# Reading a Nanobody Interface, One Mutation at a Time

The most distinctive residue at this site is an aspartate in one of the target's loops, a negative charge that a binder can meet with hydrogen bonds or with a positive charge of its own. The target is an anti-sigma factor antagonist from Tissierellia, and the sequence shown may be one domain of it. Proteins of this class help control transcription by binding anti-sigma factors.

Target sequence: MDVIKKDGIFYLSGEFDIFHAGNVESKIMEDYDKKSDLILDFSGVTFMDSTGLGILISMLKELEEDGNTILVKNATKRIKKVFEITELDKVFGIND

The binder is a nanobody, numbered sequentially along the chain shown.

Starting nanobody: DVQLQESGGGLVQAGGSLRLSCAASGSISDFQSMGWWRQAPGKEREFVARIYNEGFFILADSVKGRFTISIDSAENTLALQMNRLKPEDTAVYYCFASRNEQYWGQGTQVTVSS

Predicted complex (target, then binder):
Amino acid sequence: MDVIKKDGIFYLSGEFDIFHAGNVESKIMEDYDKKSDLILDFSGVTFMDSTGLGILISMLKELEEDGNTILVKNATKRIKKVFEITELDKVFGIND
Amino acid sequence: DVQLQESGGGLVQAGGSLRLSCAASGSISDFQSMGWWRQAPGKEREFVARIYNEGFFILADSVKGRFTISIDSAENTLALQMNRLKPEDTAVYYCFASRNEQYWGQGTQVTVSS
Repeated sequence: MDVIKKDGIFYLSGEFDIFHAGNVESKIMEDYDKKSDLILDFSGVTFMDSTGLGILISMLKELEEDGNTILVKNATKRIKKVFEITELDKVFGIND
Repeated sequence: DVQLQESGGGLVQAGGSLRLSCAASGSISDFQSMGWWRQAPGKEREFVARIYNEGFFILADSVKGRFTISIDSAENTLALQMNRLKPEDTAVYYCFASRNEQYWGQGTQVTVSS
């Protein structure tokens, strides 16, 4: 699971699961400037489970203290279904 | 285009309550989220609350336990119930809504006297 920041967008690649989620939050929050919404590009995310979703919720709670939200972009159809089953698709701005 | 209009502001004594409303020109179910920011004179704009569809919401620590955010789908409005108001809550309160871009109201003044 890799995290790369370019032009204010965090690009995630690999599996967002119990084995990788522990470092993903740290890498994102270390580089996140807290002055704008957190934009995550999921085009490289191949798998996500409940641990990955839990980390996203934890980050969202932290960001909302500063009035910012999380927007997930370019998730694959399979990954979008994970958000839809949990009814979190609109929470993370998933519309397609 | 989306227009947001706040109402319900005014003068209230400390310990009192106010209910703010925000009417939207389009369907509020189309937004990713809606919420409230506030700005006191000489201070930076401060987050108050945000609500997503399905009742998921977040409140700033400074208002937890005192403020409640809700959506009234029948009236197509966002509401902020403010209880146990303090002088520190005095500010202009702005409604916002988010989709692909953010939309802002013009603000409503809330003044809490001691």

The structures are computed, and so are the outcomes: each effect is inferred by comparing the scores a structure prediction model gives the interfaces. Nothing here is measured.

The aspartate is D37. In the starting model, the binder's Q102, in CDR3, hydrogen-bonds to it. In CDR2, R50 hydrogen-bonds to the backbone of target G67, Y52 reaches E64 and T69, F56 packs against L60 and V91, and I58 lies against E64. In CDR1, Q32 packs on L71 and hydrogen-bonds to the backbone of V91. Framework residues W37 and F47 cover G67.

## Candidate 1: S33L, I58T, Q102R

This candidate is less likely to bind than the incumbent, by the model, and the incumbent stays. S33 (CDR1) has no steady target contact beforehand, I58 packs on E64, and Q102 bonds to D37. The model gives the mutated complex no trustworthy placement, so the new contacts can't be read. An arginine near D37 is sensible on charge, so the contacts leave this result unexplained.

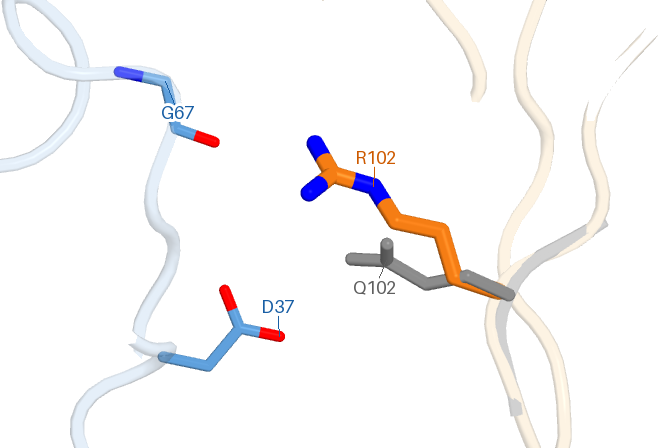
Close-up of Q102R near target residues D37 and G67, with the old side chain gray, the new one orange and the target blue, the variant laid onto the earlier pose. These views use one predicted model apiece and draw its polar contacts as dashes; some don't hold up in repeat predictions, and the text doesn't count them.

## Candidate 2: F56L, I58T, N100S

By the model, this set too is less likely to bind, and the incumbent is kept. F56 and I58, both in CDR2, pack on L60 and V91 and on E64 respectively, while N100 in CDR3 has no steady partner. Again the new placement is uncertain. Leucine is smaller than phenylalanine and lacks its aromatic ring, so weaker packing is a plausible part of the loss, though no mutation is isolated.

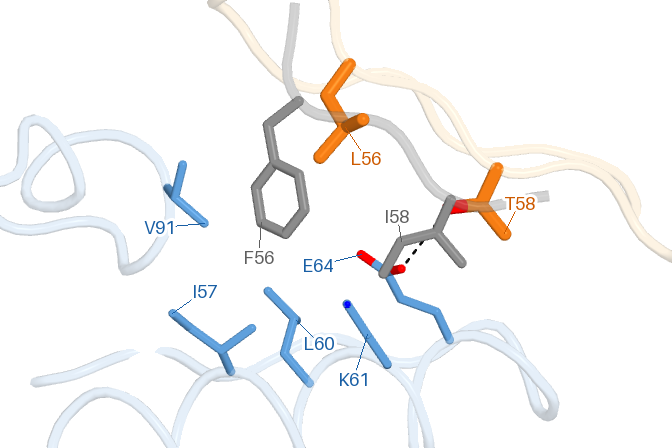
Close-up of F56L and I58T near target residues I57, L60, K61, E64 and V91.

## Candidate 3: R50K, Y52F, N53R

All three mutations fall in CDR2, and together they make binding less likely, by the model. The incumbent remains. R50 starts with a hydrogen bond to the backbone of G67 and packing on T69; Y52 bonds to E64 and T69; N53 touches nothing steadily. No reliable pose comes back. Phenylalanine lacks tyrosine's hydroxyl, so the hydrogen bonds of Y52 are probably lost.

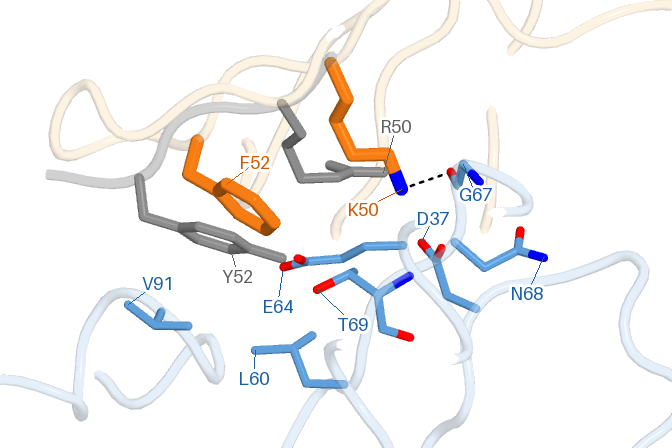
Close-up of R50K and Y52F near target residues D37, L60, E64, G67, N68, T69 and V91.

## Candidate 4: Y52R, I58T, N100S

Here the model's verdict is far more likely to bind, and this candidate becomes the incumbent. Y52 gives up its packing on V91; R52 forms a salt bridge with E64 and keeps a hydrogen bond to T69. T58 has no steady contact, and S100 only grazes the target. The whole pose shifts: F56 leaves L60 and V91, W37 moves from G67 to K35, and E44 forms a salt bridge with K35. The pairing of positive R52 with negative E64 probably helps, but the three mutations arrive together.

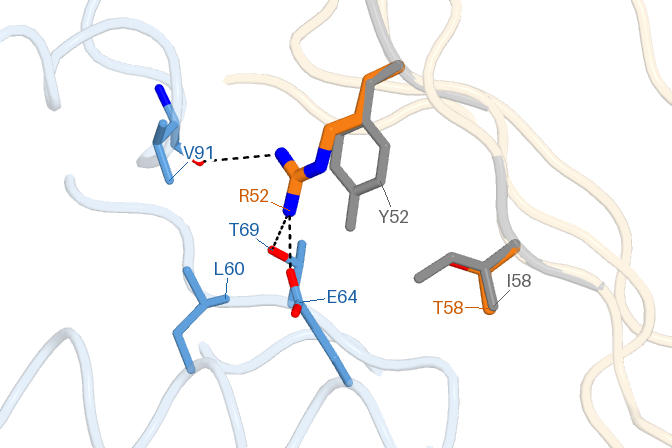
Close-up of Y52R and I58T near target residues L60, E64, T69 and V91, the old binder laid onto the new pose.

## Candidate 5: N53S, G55D, Q102R

Far less likely to bind, by the model: that is the result, and the incumbent holds. Positions 53 and 55, in CDR2, have no steady contact before or after. In CDR3, Q102 both hydrogen-bonds to and packs on D37; R102 replaces this with a salt bridge to D37 and a hydrogen bond to the backbone of G67. The pose moves, and Q32 loses its packing on L71 and G93. The new contacts at 102 look favorable, so they don't account for the drop.

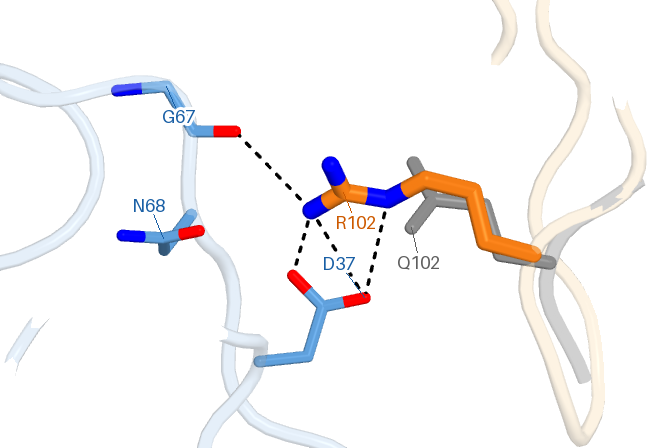
Close-up of Q102R near target residues D37, G67 and N68, the old binder laid onto the new pose.

## Candidate 6: D30S, Q102R

The model rates this pair less likely to bind, so the incumbent is unchanged. D30, in CDR1, has only a glancing contact with N95, and S30 has none. R102 again pairs with D37 and bonds to the backbone of G67, now adding a hydrogen bond to N68. Elsewhere, W37 and R45 let go of K35, and S98 of L71. The contacts offer no clear reason for the lower rank.

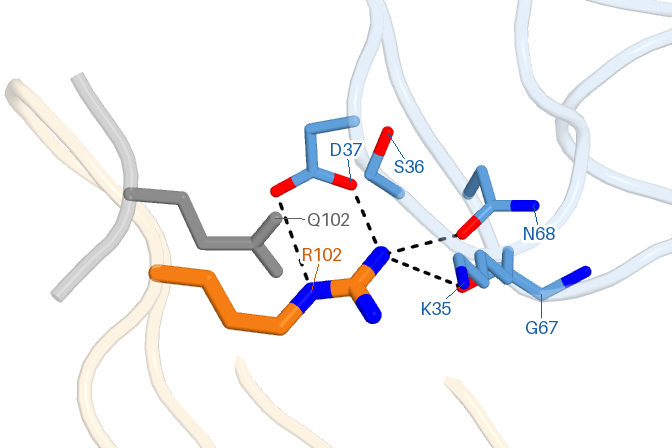
Close-up of Q102R near target residues K35, S36, D37, G67 and N68.

## Candidate 7: Q32M, E54N

With these two mutations the nanobody is less likely to bind, by the model; the incumbent stands. Q32 hydrogen-bonds to T69 and to the backbone of V91, whereas M32 only packs, on L71 and K73. In CDR2, N54 gains a hydrogen bond to the backbone of K90 and packs on G93, where E54 made slight contact. The pose shifts and R52 loses its salt bridge with E64. Methionine's side chain can't replace glutamine's hydrogen bonds, which may be part of the cost.

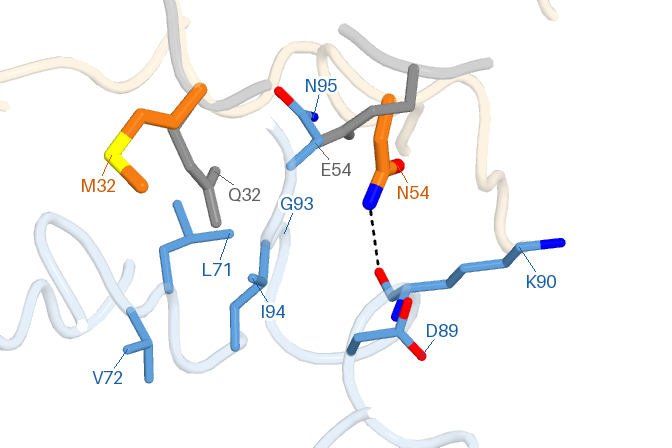
Close-up of Q32M and E54N near target residues L71, V72, D89, K90, G93, I94 and N95, the old binder laid onto the new pose.

## Candidate 8: R52Y, R99F

Restoring tyrosine at 52 alongside R99F is less likely to bind, by the model, and the incumbent stays in place. Y52 hydrogen-bonds to E64 and T69 and packs on E64, but the salt bridge is gone. In CDR3, residue 99 touches the target only lightly with either side chain. Tyrosine is uncharged here, so losing the charge pairing is a likely contributor, though R99F isn't separated from it.

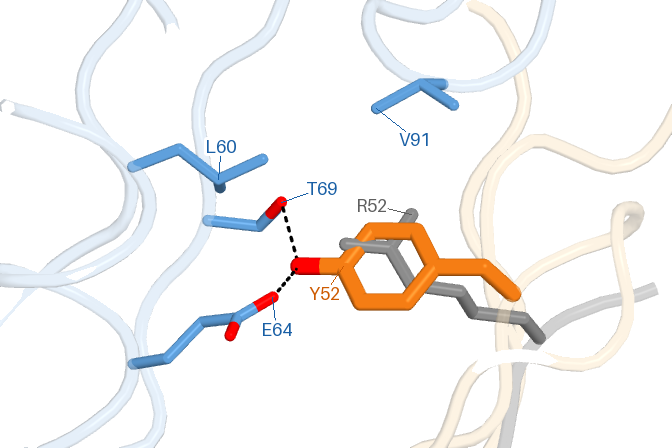
Close-up of R52Y near target residues L60, E64, T69 and V91.

## Candidate 9: F56N, S98V, Q102R

This combination is more likely to bind, by the model, and it is the new incumbent. R102 forms a salt bridge with D37 and hydrogen-bonds to the backbone of G67. S98, in CDR3, gives up a hydrogen bond to D37, and V98 makes only light contact with T69 and L71. Position 56 has no steady contact either way. Opposite charges at 102 and D37 probably help, yet candidates 5 and 6 have the same pairing and rank lower, so the surrounding mutations matter.

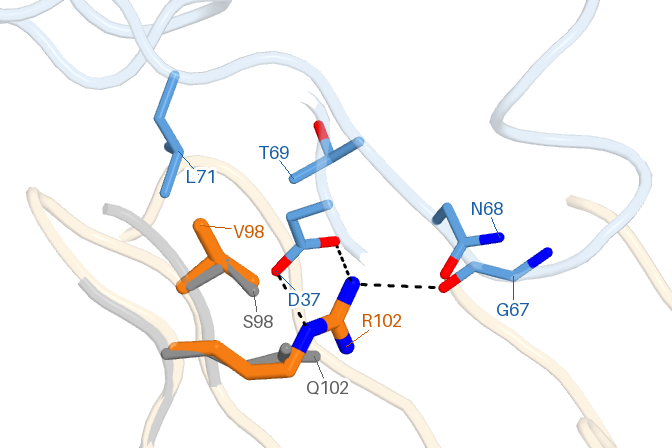
Close-up of Q102R and S98V near target residues D37, G67, N68, T69 and L71, the old binder laid onto the new pose.

## Candidate 10: R50K, T58N

Less likely to bind, says the model, and the incumbent is retained. In the incumbent's pose R50 forms a salt bridge with E64, and K50 keeps it. T58 packs on E65, while N58 turns to E64 instead. With the contacts so nearly preserved, they don't explain the loss.

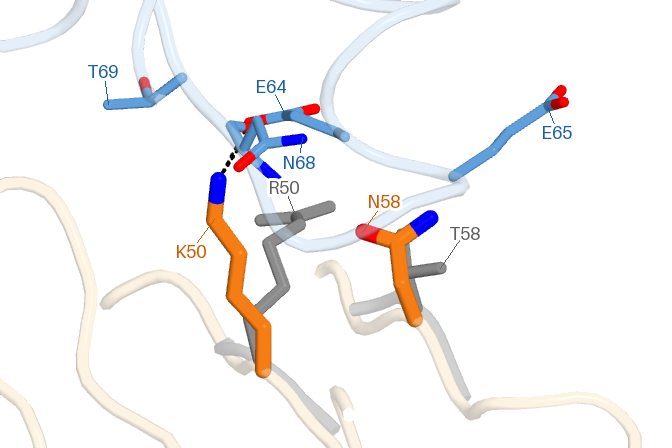
Close-up of R50K and T58N near target residues E64, E65, N68 and T69.

## Candidate 11: F31L, T58I, S100G

The model finds this set far less likely to bind, and the incumbent continues. Position 31, in CDR1, has no steady contact before or after. G100 keeps the backbone hydrogen bond to K73 that S100 makes. I58 packs on E64 rather than E65, and Q32 loses its hydrogen bond to T69. A nonpolar isoleucine against a charged glutamate is a poor match, which may contribute.

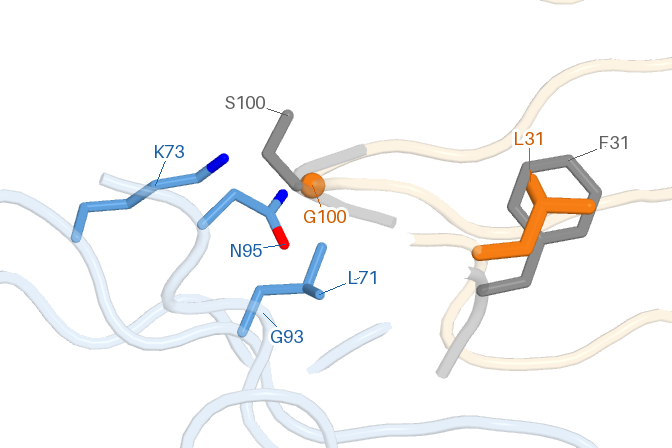
Close-up of S100G and F31L near target residues L71, K73, G93 and N95.

## Candidate 12: R99Q, S100H, R102S

Three CDR3 mutations leave binding far less likely, by the model. The incumbent is kept. Beforehand, R99 makes light contact, S100 offers its backbone hydrogen bond to K73, and R102 holds D37 and the backbone of G67. The mutated loop has no dependable placement. Serine carries no charge and can't form a salt bridge with D37, a probable part of the loss.

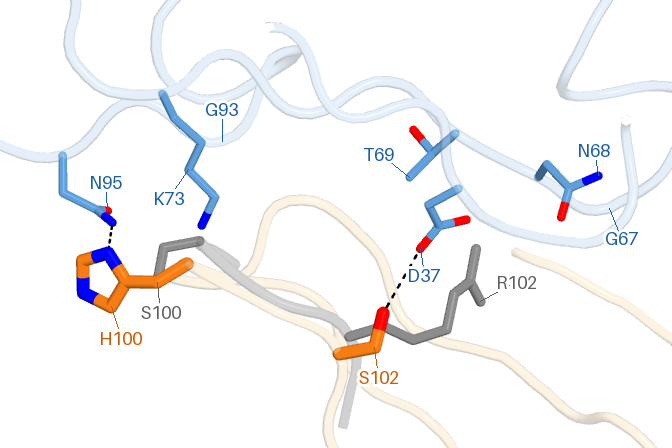
Close-up of S100H and R102S near target residues D37, G67, N68, T69, K73, G93 and N95.

## Candidate 13: R50A, R99N, E101L

Again the design is far less likely to bind, by the model, and the incumbent survives. R50 has its salt bridge with E64; R99 and E101 only brush the target, E101 near L71 and K73. The new pose is too uncertain to read. Alanine is small and uncharged, so the pairing with E64 can't persist, which is likely to hurt.

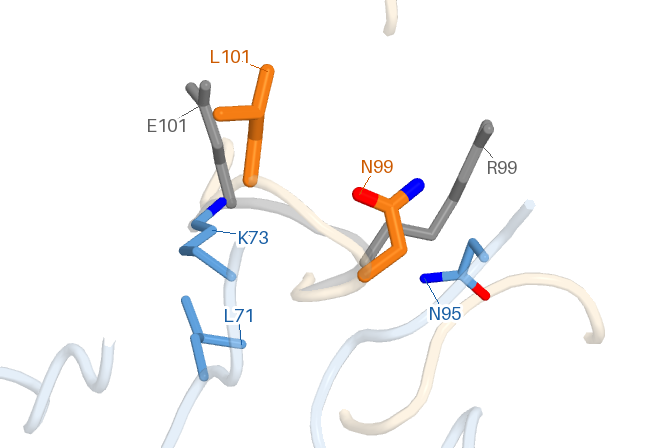
Close-up of R99N and E101L near target residues L71, K73 and N95, the variant laid onto the earlier pose.

## Candidate 14: R50M, S100D, R102P

By the model this trio is far less likely to bind, leaving the incumbent as it was. R50 pairs with E64, R102 with D37, and S100 bonds through its backbone to K73. No confident arrangement replaces them. Methionine and proline are both uncharged, so two salt bridges to the target are probably lost at once.

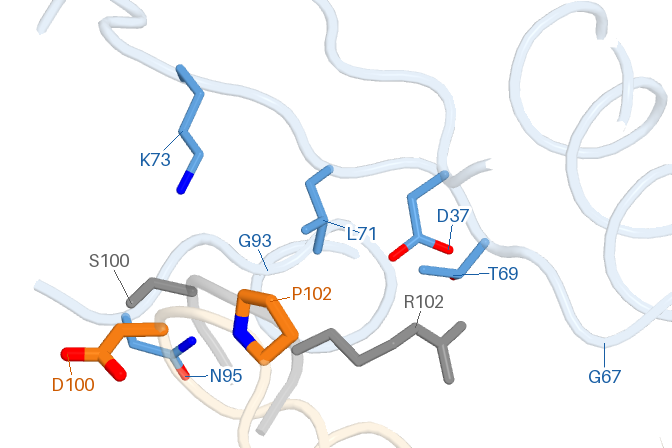
Close-up of R102P and S100D near target residues D37, G67, T69, L71, K73, G93 and N95, the variant laid onto the earlier pose.

## Candidate 15: Q32T, R50Y, T58S

Binding becomes far less likely, by the model, so the incumbent stays. T32 hydrogen-bonds to the backbone of K90 but loses Q32's bonds to T69 and the backbone of V91. Y50 keeps a hydrogen bond to E64 without the salt bridge, and S58 makes only faint contact with E64. Losing the positive charge at 50 is a plausible cause among several.

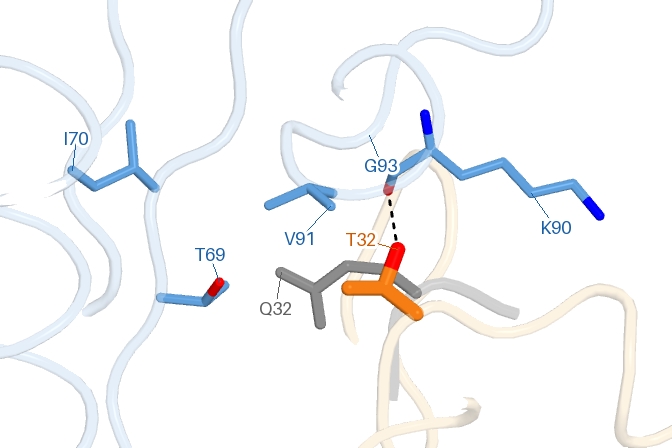
Close-up of Q32T near target residues T69, I70, K90, V91 and G93.

## Candidate 16: S33L, G55D

The pair is more likely to bind, by the model, and it replaces the incumbent. S33 has no steady contact, while L33 packs on T69. Position 55 touches nothing steadily in either form. Q32 exchanges its hydrogen bonds to T69 and the backbone of V91 for one to the backbone of K90, and R52 gains one to the backbone of V91. Leucine's larger, nonpolar side chain probably supplies useful packing, though G55D comes with it.

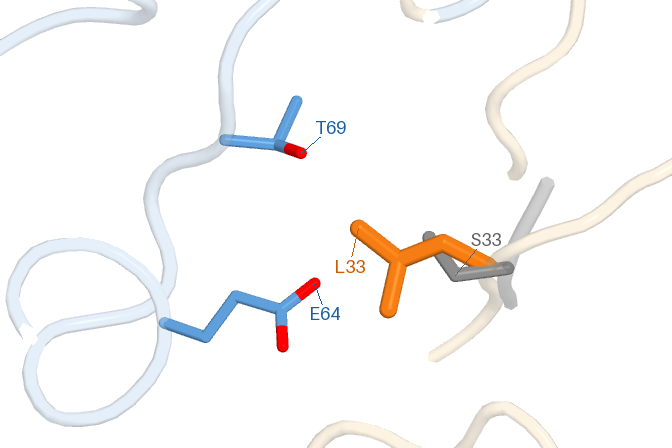
Close-up of S33L near target residues E64 and T69.

## The Best Design

Candidate 16 is the best overall, and by the model it is far more likely to bind than the starting nanobody.

Best design: DVQLQESGGGLVQAGGSLRLSCAASGSISDFQLMGWWRQAPGKEREFVARIRNEDNFTLADSVKGRFTISIDSAENTLALQMNRLKPEDTAVYYCFAVRSERYWGQGTQVTVSS

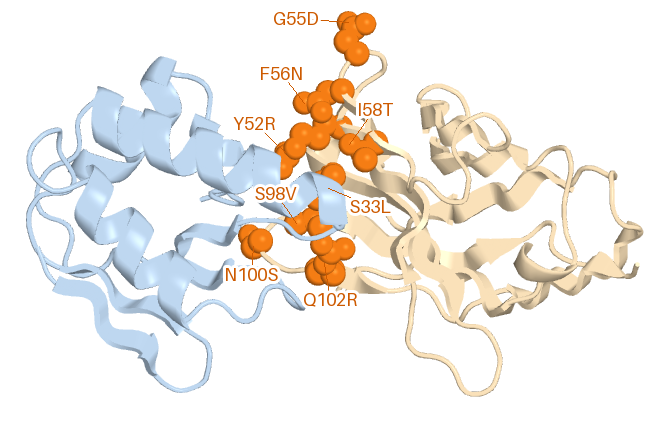
The whole complex, target pale blue and binder pale orange, with side chains that differ from the start shown as orange spheres.

## What This Target Wants from a Binder

The predictions favor positive charge opposite the target's acids. Arginines at 50 and 52 pair with E64, and the arginine at 102 pairs with D37. Every replacement tried at 50 ranks lower, including lysine, which keeps the salt bridge, so charge may not be the whole story. Serine or proline at 102 also ranks lower. Yet Q102R ranks lower in three sets before it succeeds in one, so its value seems to depend on context.

Around these charges, the predictions favor glutamine at 32, which can hydrogen-bond to the target's backbone, and leucine at 33, packed on T69. They favor a small, polar threonine at 58, beside E65, and a serine at 100, whose backbone bonds to K73. W37 and F47 in the framework pack on G67, and F47 also on D66.

The changes to avoid, as the predictions have it, are uncharged side chains at 50, 52 or 102, and isoleucine at 58. Nearly all of this evidence comes from mutations made together, so each lesson is a lead to test alone.